Changing a nanobody against nitrogen utilization protein B

The target is nitrogen utilization protein B from an unclassified Candidatus Pelagibacter.

Target sequence: MYEQIRLIIVQKIYEKITSSNKDIKFKKHPYIRYIKKIFYAYFEREIDLEKILKKHLDNTKINFNNIDLLLKIILKASIYELCYVKKTPSKVVIDEYLNVTARFYDTNQKKLVNAILDSVYKSQ

Starting nanobody, numbered sequentially along the chain: EVQLVESGGGLVQPGGSLRLSCTTSTSNFRYYVMGWYRQAPGKQRELVASIMGEDLTKYADSMKGRFTISRDNARNTVFLEMNNLTTEDTAVYYCNAERKNVDRPSLNYWGQGTQVTVSS

Backbone model:
């Protein structure tokens, strides 16, 4: 049984950020090419993803600096898929990242993710 | 309002092993980031390991695969397996439970600590 690809992506990004180890290794997976694509694109585009996230946070009263690291990763990775990949239907992307969020957070963080991603979706 | 009770500390020879446990009083244990910190005399408290969700772990570089954090959500318990201990690991080890918030500072709860002594 293979883990959900977006859970893998988010967890590997977290590992890269929180570890001094430069060598991130990926387990065998049928979608390994896509997982790696999103992983590397995240870091390549991170400044732009952060700008988009901050723009949509301005419509809430939530301070970017108070958002937990893993939640920022979920938001920026999902924004990348919504804005740059565009092959997967947006509602599927949003639902998948909400499922990832639910693995780590309660209802309040899920509501924030949903609100931000809905705002991003509607701005396209 | 979350109580944390550490156990499993003690005296051990270099090269030995210990398993620390920390049991919590909360019904929402799975939403807490659980962590182990340590403080040696005259030093600042430092992260040893933390675990988010079931298995998203983070380790201080100095632990280098010798320590393993895990959790049992059914028993509201977090563990630290410590192997190949050296005198440098002598410290008080503290359990931490952190509840993340969206637009407020995180809530942090600390145990009383358990002494680990590695004697040469």
């Amino acid at each position: 049984m293979y883990e959900q690809i977006r859970l893998i992506i988010v967890q590997k990004i977290y590992e890269k950020i929180t570890s001094s180890n430069k060598d991130i290794k990926f387990k065998k997976h049928p979608y390994i090419r896509y997982i790696k694509k999103i992983f590397y694109a995240y870091f390549e585009r991170e400044i732009d993803l952060e700008k988009i996230l901050k723009k949509h946070l301005d419509n809430t009263k939530i301070n970017f600096n108070n958002i937990d690291l893993l939640l920022k990763i979920i938001l920026k990775a999902s924004i990348y898929e919504l804005c740059y990949v565009k092959k997967t239907p947006s509602k599927v992307v949003i639902d998948e990242y909400l499922n990832v969020t639910a693995r780590f957070y309660d209802t309040n963080q899920k509501k924030l993710v949903n609100a931000i991603l809905d705002s991003v979706y509607k701005s396209q | 309002e979350v109580q944390l009770v550490e156990s499993g500390g003690g005296l051990v020879q270099p090269g030995g092993s210990l398993r620390l446990s920390c049991t919590t009083s909360t019904s929402n244990f799975r939403y807490y980031v659980m962590g182990w910190y340590r403080q040696a005399p005259g030093k600042q408290r430092e992260l040893v390991a933390s675990i988010m969700g079931e298995d998203l772990t983070k380790y201080a570089d100095s632990m280098k695969g010798r320590f393993t954090i895990s959790r049992d959500n059914a028993r509201n318990t977090v563990f630290l397996e410590m192997n190949n201990l050296t005198t440098e690991d002598t410290a008080v080890y503290y359990c931490n439970a952190e509840r993340k918030n969206v637009d407020r500072p995180s809530l942090n709860y600390w145990g009383q600590g358990t002494q680990v002594t590695v004697s040469s």

All structures and binding outcomes here are computed predictions, and none has experimental support.

The first design changes binder Arg99 to Val, in CDR3, where the arginine forms a salt bridge with target Asp106. Against the starting nanobody, predicted binding is much weaker. The model cannot place the variant reliably. Valine is short and uncharged, so losing the salt bridge is the likely cause, and the start remains the working design.

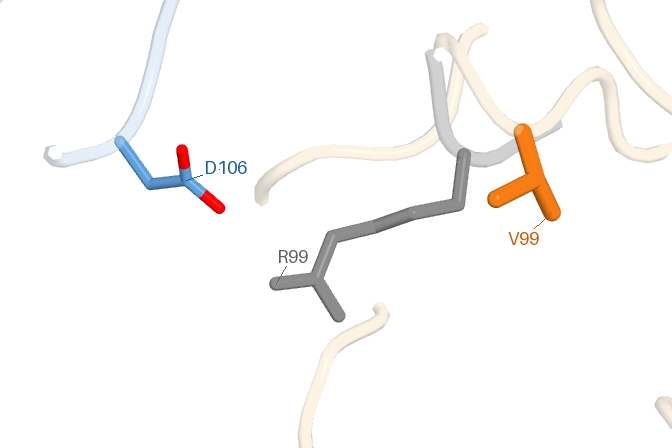
Arg99 to Val near target Asp106, with the old side chain gray, the new one orange and target residues blue. These views use one predicted model apiece and draw its polar contacts as dashes; the text goes by what most predictions agree on, which may be fewer bonds.

Next come Met52 to Lys and Lys100 to Pro. Met52, in CDR2, rests against target Leu70 and Tyr105, while Lys100, in CDR3, has a salt bridge to target Asp68 and a backbone hydrogen bond to Gln109. Carrying both, the binder is expected to attach far less firmly. No dependable complex emerges. A charge on a greasy patch could be responsible, as could proline's rigid backbone and missing NH.

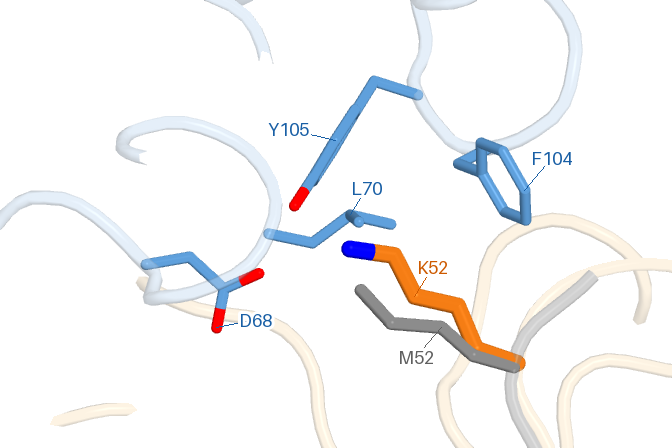
Met52 to Lys, overlaid on the earlier pose, with target Asp68, Leu70, Phe104 and Tyr105.

Leu56 to Tyr replaces a CDR2 residue nestled among target Gln11, Tyr14, Leu70 and Phe104. This variant is one to drop, with far worse predicted binding. Its placement is uncertain, but a plausible reading is that the ring is too bulky for a spot that fits leucine.

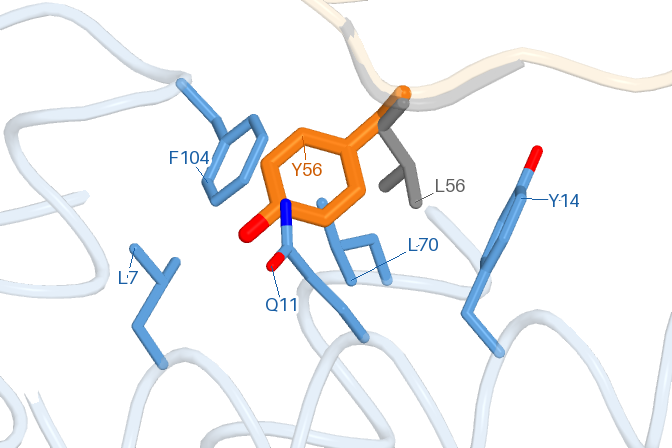
Leu56 to Tyr, overlaid on the earlier pose, with target Leu7, Gln11, Tyr14, Leu70 and Phe104.

Another design combines Gly53 to Val with Val102 to Trp. Gly53, in CDR2, only grazes target Arg103 and Phe104, and Val102, in CDR3, sits against target Ile62, Asn108 and Gln109. Taken together, the changes appear to strongly disfavor binding in the prediction. The model settles on no clear arrangement. Both add bulk, so crowding at either site is possible.

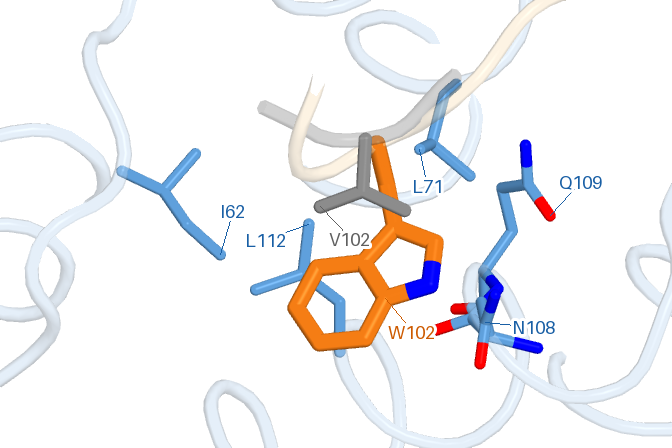
Val102 to Trp, overlaid on the earlier pose, with target Ile62, Leu71, Asn108, Gln109 and Leu112.

Leu56 to Thr puts a small polar residue where leucine meets target Gln11, Tyr14, Leu70 and Phe104. Versus the working design, it is computed to be much weaker. Threonine hydrogen bonds to Gln11 and still touches Tyr14, but loses Leu70 and Phe104, and the binder's salt bridge to Asp68 goes too. A polar contact seems a poor trade for filling this hydrophobic pocket.

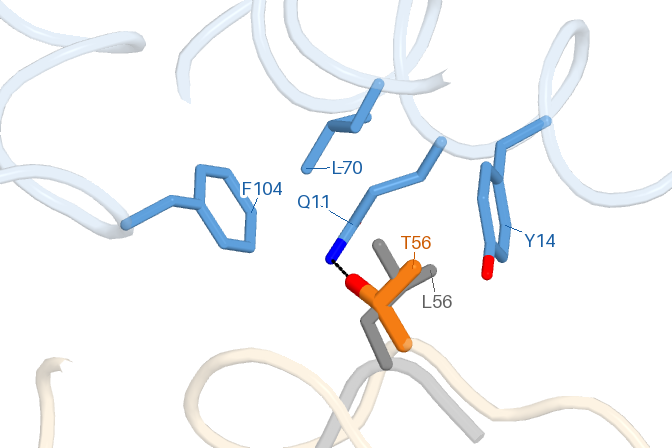
Leu56 to Thr with target Gln11, Tyr14, Leu70 and Phe104.

Leu56 to Asn alters the same pocket residue, alongside Asp103 to Ser in CDR3, where the aspartate just brushes target Ile62. With these, the binder is predicted to hold on far less firmly. There is no trustworthy structure to inspect. Asparagine is near leucine's size but polar, which makes it the natural suspect, though the serine may contribute.

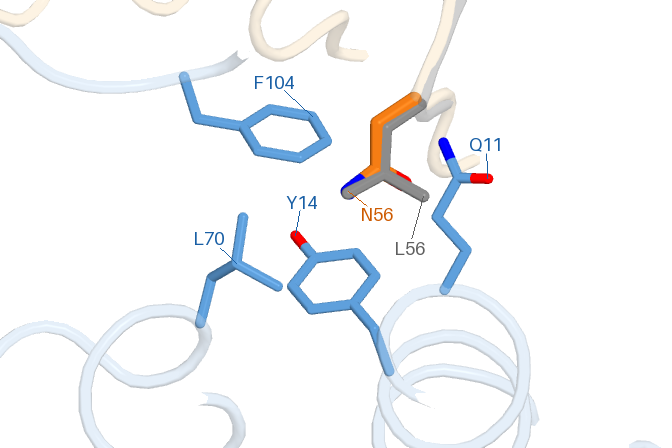
Leu56 to Asn, overlaid on the earlier pose, with target Gln11, Tyr14, Leu70 and Phe104.

Met52 to Ala and Arg99 to Trp replace the side chains that meet target Leu70 and Tyr105, and target Asp106, respectively. This variant is discarded, as its modelled binding is far worse. It has no well-defined position on the target. Alanine gives up hydrophobic surface and tryptophan cannot form the salt bridge, and either might be enough.

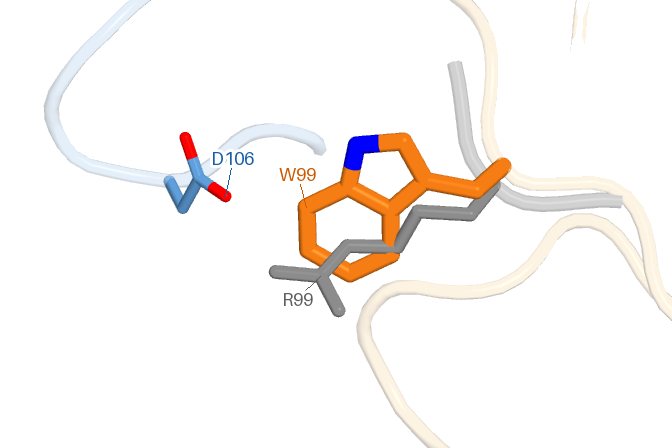
Arg99 to Trp, overlaid on the earlier pose, with target Asp106.

Glu54 to Tyr, at a CDR2 position that skims target Arg103, comes with Lys100 to Gly, which removes the side chain paired with target Asp68. As a pair, they are predicted to work heavily against binding. Tyr54 stays peripheral, while Gly100 keeps the backbone bond to Gln109 but no longer touches Asp68. That lost contact or a floppier loop may matter, although the tyrosine cannot be cleared.

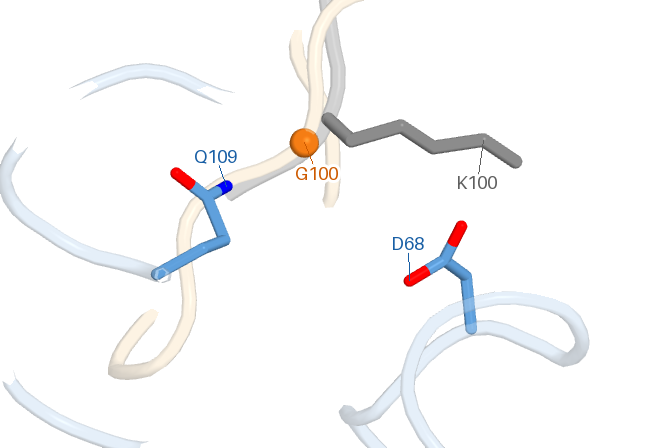
Lys100 to Gly with target Asp68 and Gln109.

Tyr31 to Phe removes the hydroxyl from a CDR1 ring lying against target Tyr105 and Asp106. Compared with the working design, predicted binding is stronger, and this becomes the new working design. Phenylalanine keeps the same partners, while binder Lys100 loses its salt bridge to Asp68. The contacts do not explain the gain, though the ring may be easier to bury without its hydroxyl.

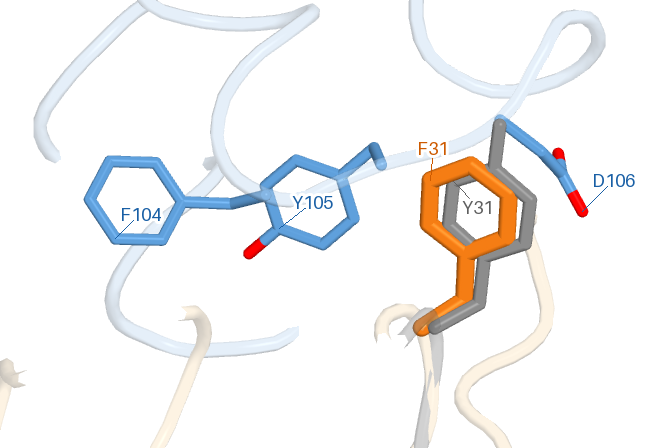
Tyr31 to Phe with target Phe104, Tyr105 and Asp106.

On that background come Met52 to Ile and Lys58 to Arg, both in CDR2. Met52 now touches target Tyr14 and Leu70, and Lys58 leans on target Thr18. With both changes, the binder is expected to attach far less firmly. Arg58 keeps Thr18 and Ile52 adds Phe104, but the nanobody shifts on the target, which may cost more than the new contact brings.

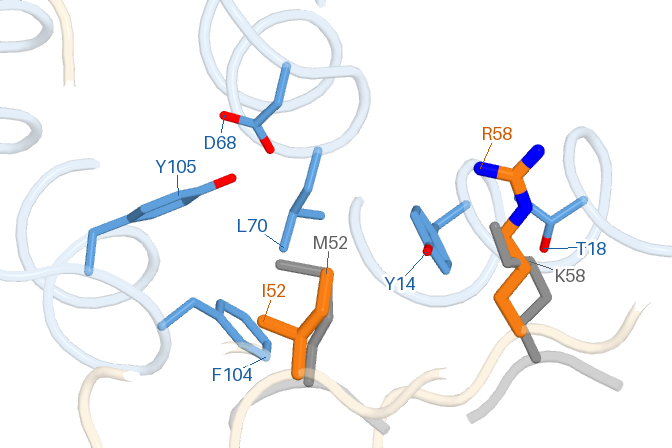
Met52 to Ile and Lys58 to Arg with target Tyr14, Thr18, Asp68, Leu70, Phe104 and Tyr105.

Met52 to Ile is then tried alone, again replacing the contact with target Tyr14 and Leu70. This variant is also dropped, with far worse computed binding. Isoleucine again keeps those partners, reaches Phe104 and shifts the binder, so it is enough to account for the previous result. On this background, its branched shape may fit less easily than flexible methionine.

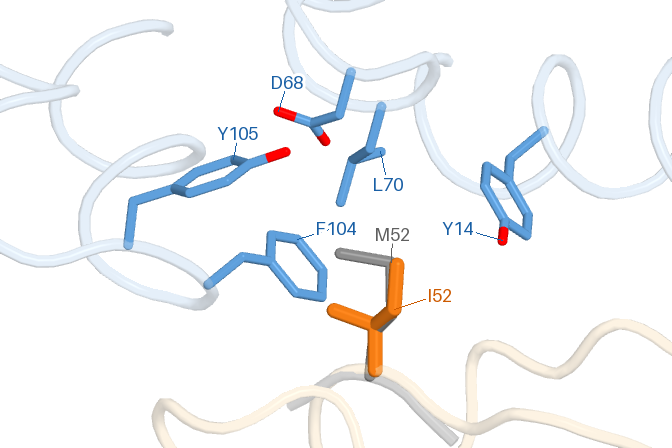
Met52 to Ile with target Tyr14, Asp68, Leu70, Phe104 and Tyr105.

Leu56 to Pro and Arg99 to Gly alter both the residue in the target's Tyr14 pocket and the partner of target Asp106. Together they appear to sharply disfavor binding in the model. No convincing complex forms, which fits the earlier single changes at each position.

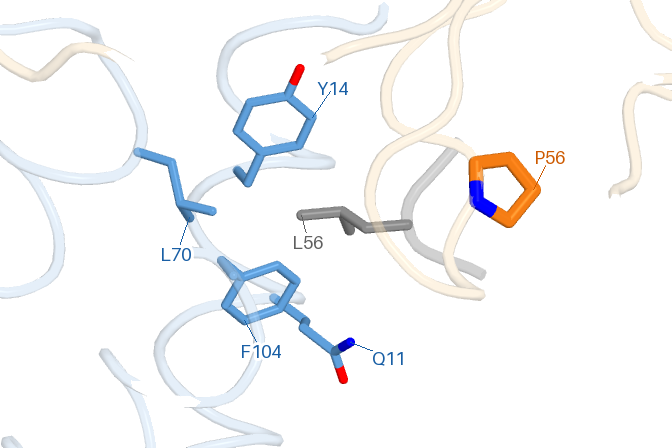
Leu56 to Pro, overlaid on the earlier pose, with target Gln11, Tyr14, Leu70 and Phe104.

The next design has Thr57 to Tyr and Asp103 to Asn. Thr57, in CDR2, hardly reaches target Tyr14, and Asp103 now rests on target Ile62. Relative to the working design, predicted binding is weaker. Tyr57 remains marginal, while Asn103 keeps Ile62 and hydrogen bonds to target Asn66 and the backbones of Lys61 and Asn63. Elsewhere, binder Met52 loses Tyr14, and binder Asp55 bonds to Gln11 but nears the like-charged target Glu3. That lost packing and repulsion may outweigh the new bonds.

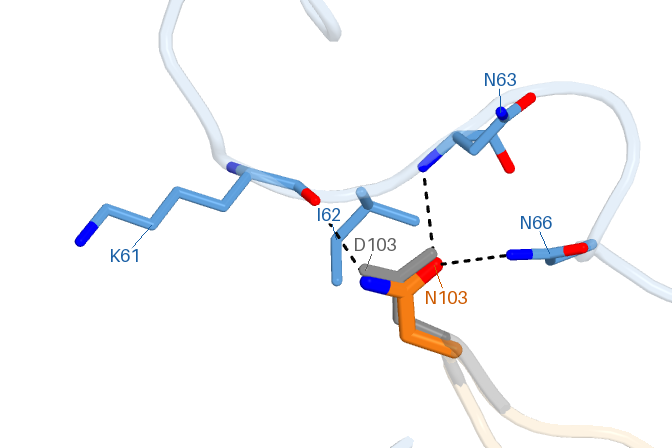
Asp103 to Asn with target Lys61, Ile62, Asn63 and Asn66.

Phe31 to Lys replaces the ring against target Tyr105 and Asp106, and Asp103 to Ile replaces the residue against target Ile62. Carrying these, the binder is predicted to attach less firmly. Lys31 touches Asp106 and hydrogen bonds to the backbones of target Ala102 and Tyr105, Ile103 keeps Ile62, and Met52 again loses Tyr14. Giving up aromatic packing is a plausible cost, but the changes are not separated.

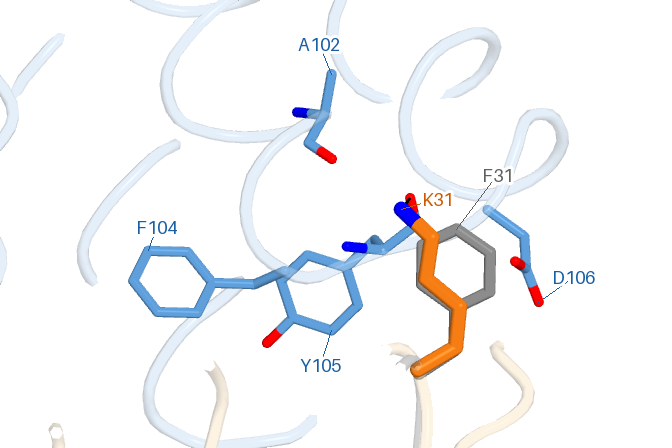
Phe31 to Lys with target Ala102, Phe104, Tyr105 and Asp106.

Lys58 to Arg returns, now with Lys100 to Ser. Lys58 touches target Thr18, while Lys100 lies against target Asp68 and bonds through its backbone to Gln109. This variant is a keeper, with better predicted binding, and it becomes the working design. Both positions keep their contacts, and serine adds a hydrogen bond to Gln109. With the salt bridge already gone, a short polar side chain may suit this spot, though the arginine could share the credit.

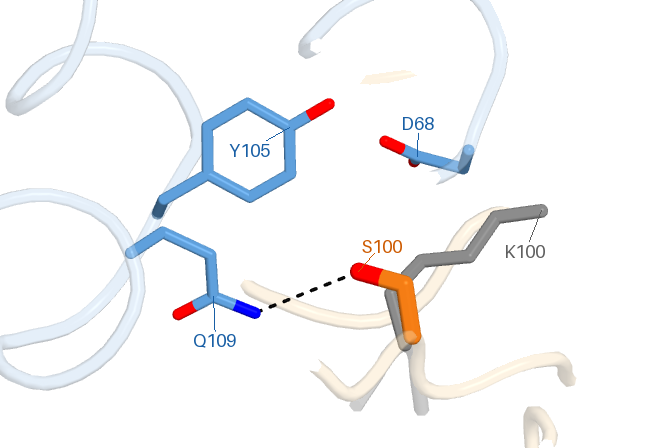
Lys100 to Ser with target Asp68, Tyr105 and Gln109.

Met52 to Ile, at the contact with target Tyr14 and Leu70, is now paired with Asp103 to Gly, where the aspartate lightly touches target Ile62 and Asn66. Taken together, they appear roughly binding-neutral in the prediction, so the working design stays. Ile52 adds Phe104, Gly103 makes a backbone hydrogen bond to Asn66, and Ser100 now hydrogen bonds to Asp68. Isoleucine's earlier penalty thus seems to depend on context, with the glycine or the updated background perhaps offsetting it.

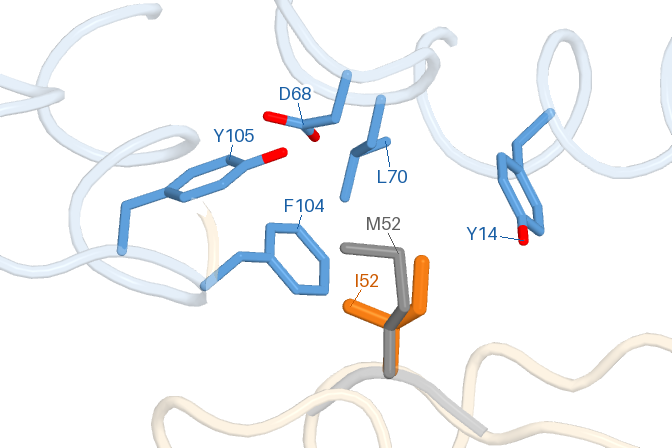
Met52 to Ile with target Tyr14, Asp68, Leu70, Phe104 and Tyr105.

Asp55 to Ile changes a CDR2 residue that only just meets target Gln11. Against the working design, modelled binding is weaker. Isoleucine sits more closely against Gln11, while binder Met52 trades Tyr14 for Tyr105. A greasy side chain probably gains little from polar glutamine and may disturb the loop.

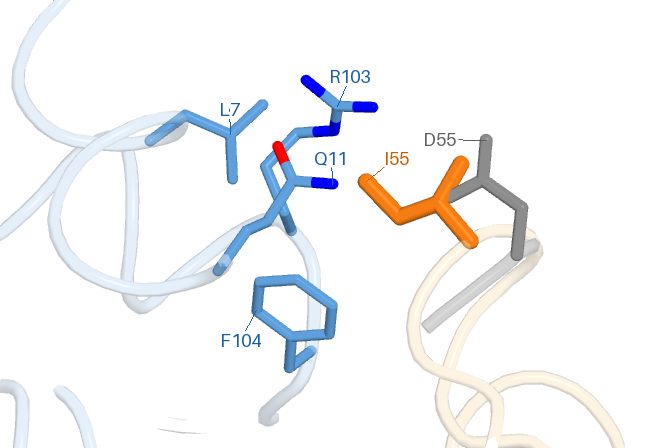
Asp55 to Ile with target Leu7, Gln11, Arg103 and Phe104.

The best design overall carries Tyr31 to Phe, Lys58 to Arg and Lys100 to Ser. Its interface is confidently modelled, and it is predicted to bind better than the start.

Final sequence: EVQLVESGGGLVQPGGSLRLSCTTSTSNFRFYVMGWYRQAPGKQRELVASIMGEDLTRYADSMKGRFTISRDNARNTVFLEMNNLTTEDTAVYYCNAERSNVDRPSLNYWGQGTQVTVSS

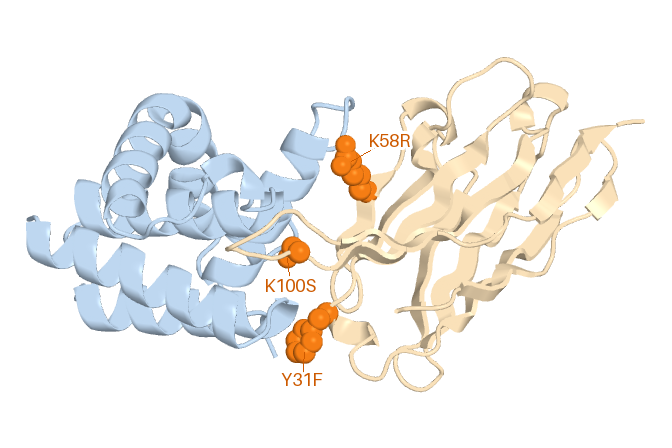
The final complex, with the target pale blue, the binder pale orange and side chains that differ from the start as orange spheres.

For this target, the predictions favor a hydrophobic center, with binder Leu56 among target Gln11, Tyr14, Leu70 and Phe104, and flexible Met52 beside it. They also favor Phe31 against target Tyr105 and Asp106, and Arg99 forming a salt bridge with Asp106. Binder Ser100 bonded to target Gln109 and Arg58 on target Thr18 are favored as a pair. The best model also retains compact Val102 against target Ile62, Gln109 and Leu112, and framework Asp61 hydrogen bonded to target Ser20.

The predictions argue against a bulkier or polar residue at binder position 56, losing the charge at 99, and isoleucine at 55. Isoleucine at 52 is risky, and glycine or proline at 100 and tryptophan at 102 fare poorly, though only tested alongside other changes. Added hydrogen bonds do not reliably improve predicted binding, especially when hydrophobic packing is lost along the way.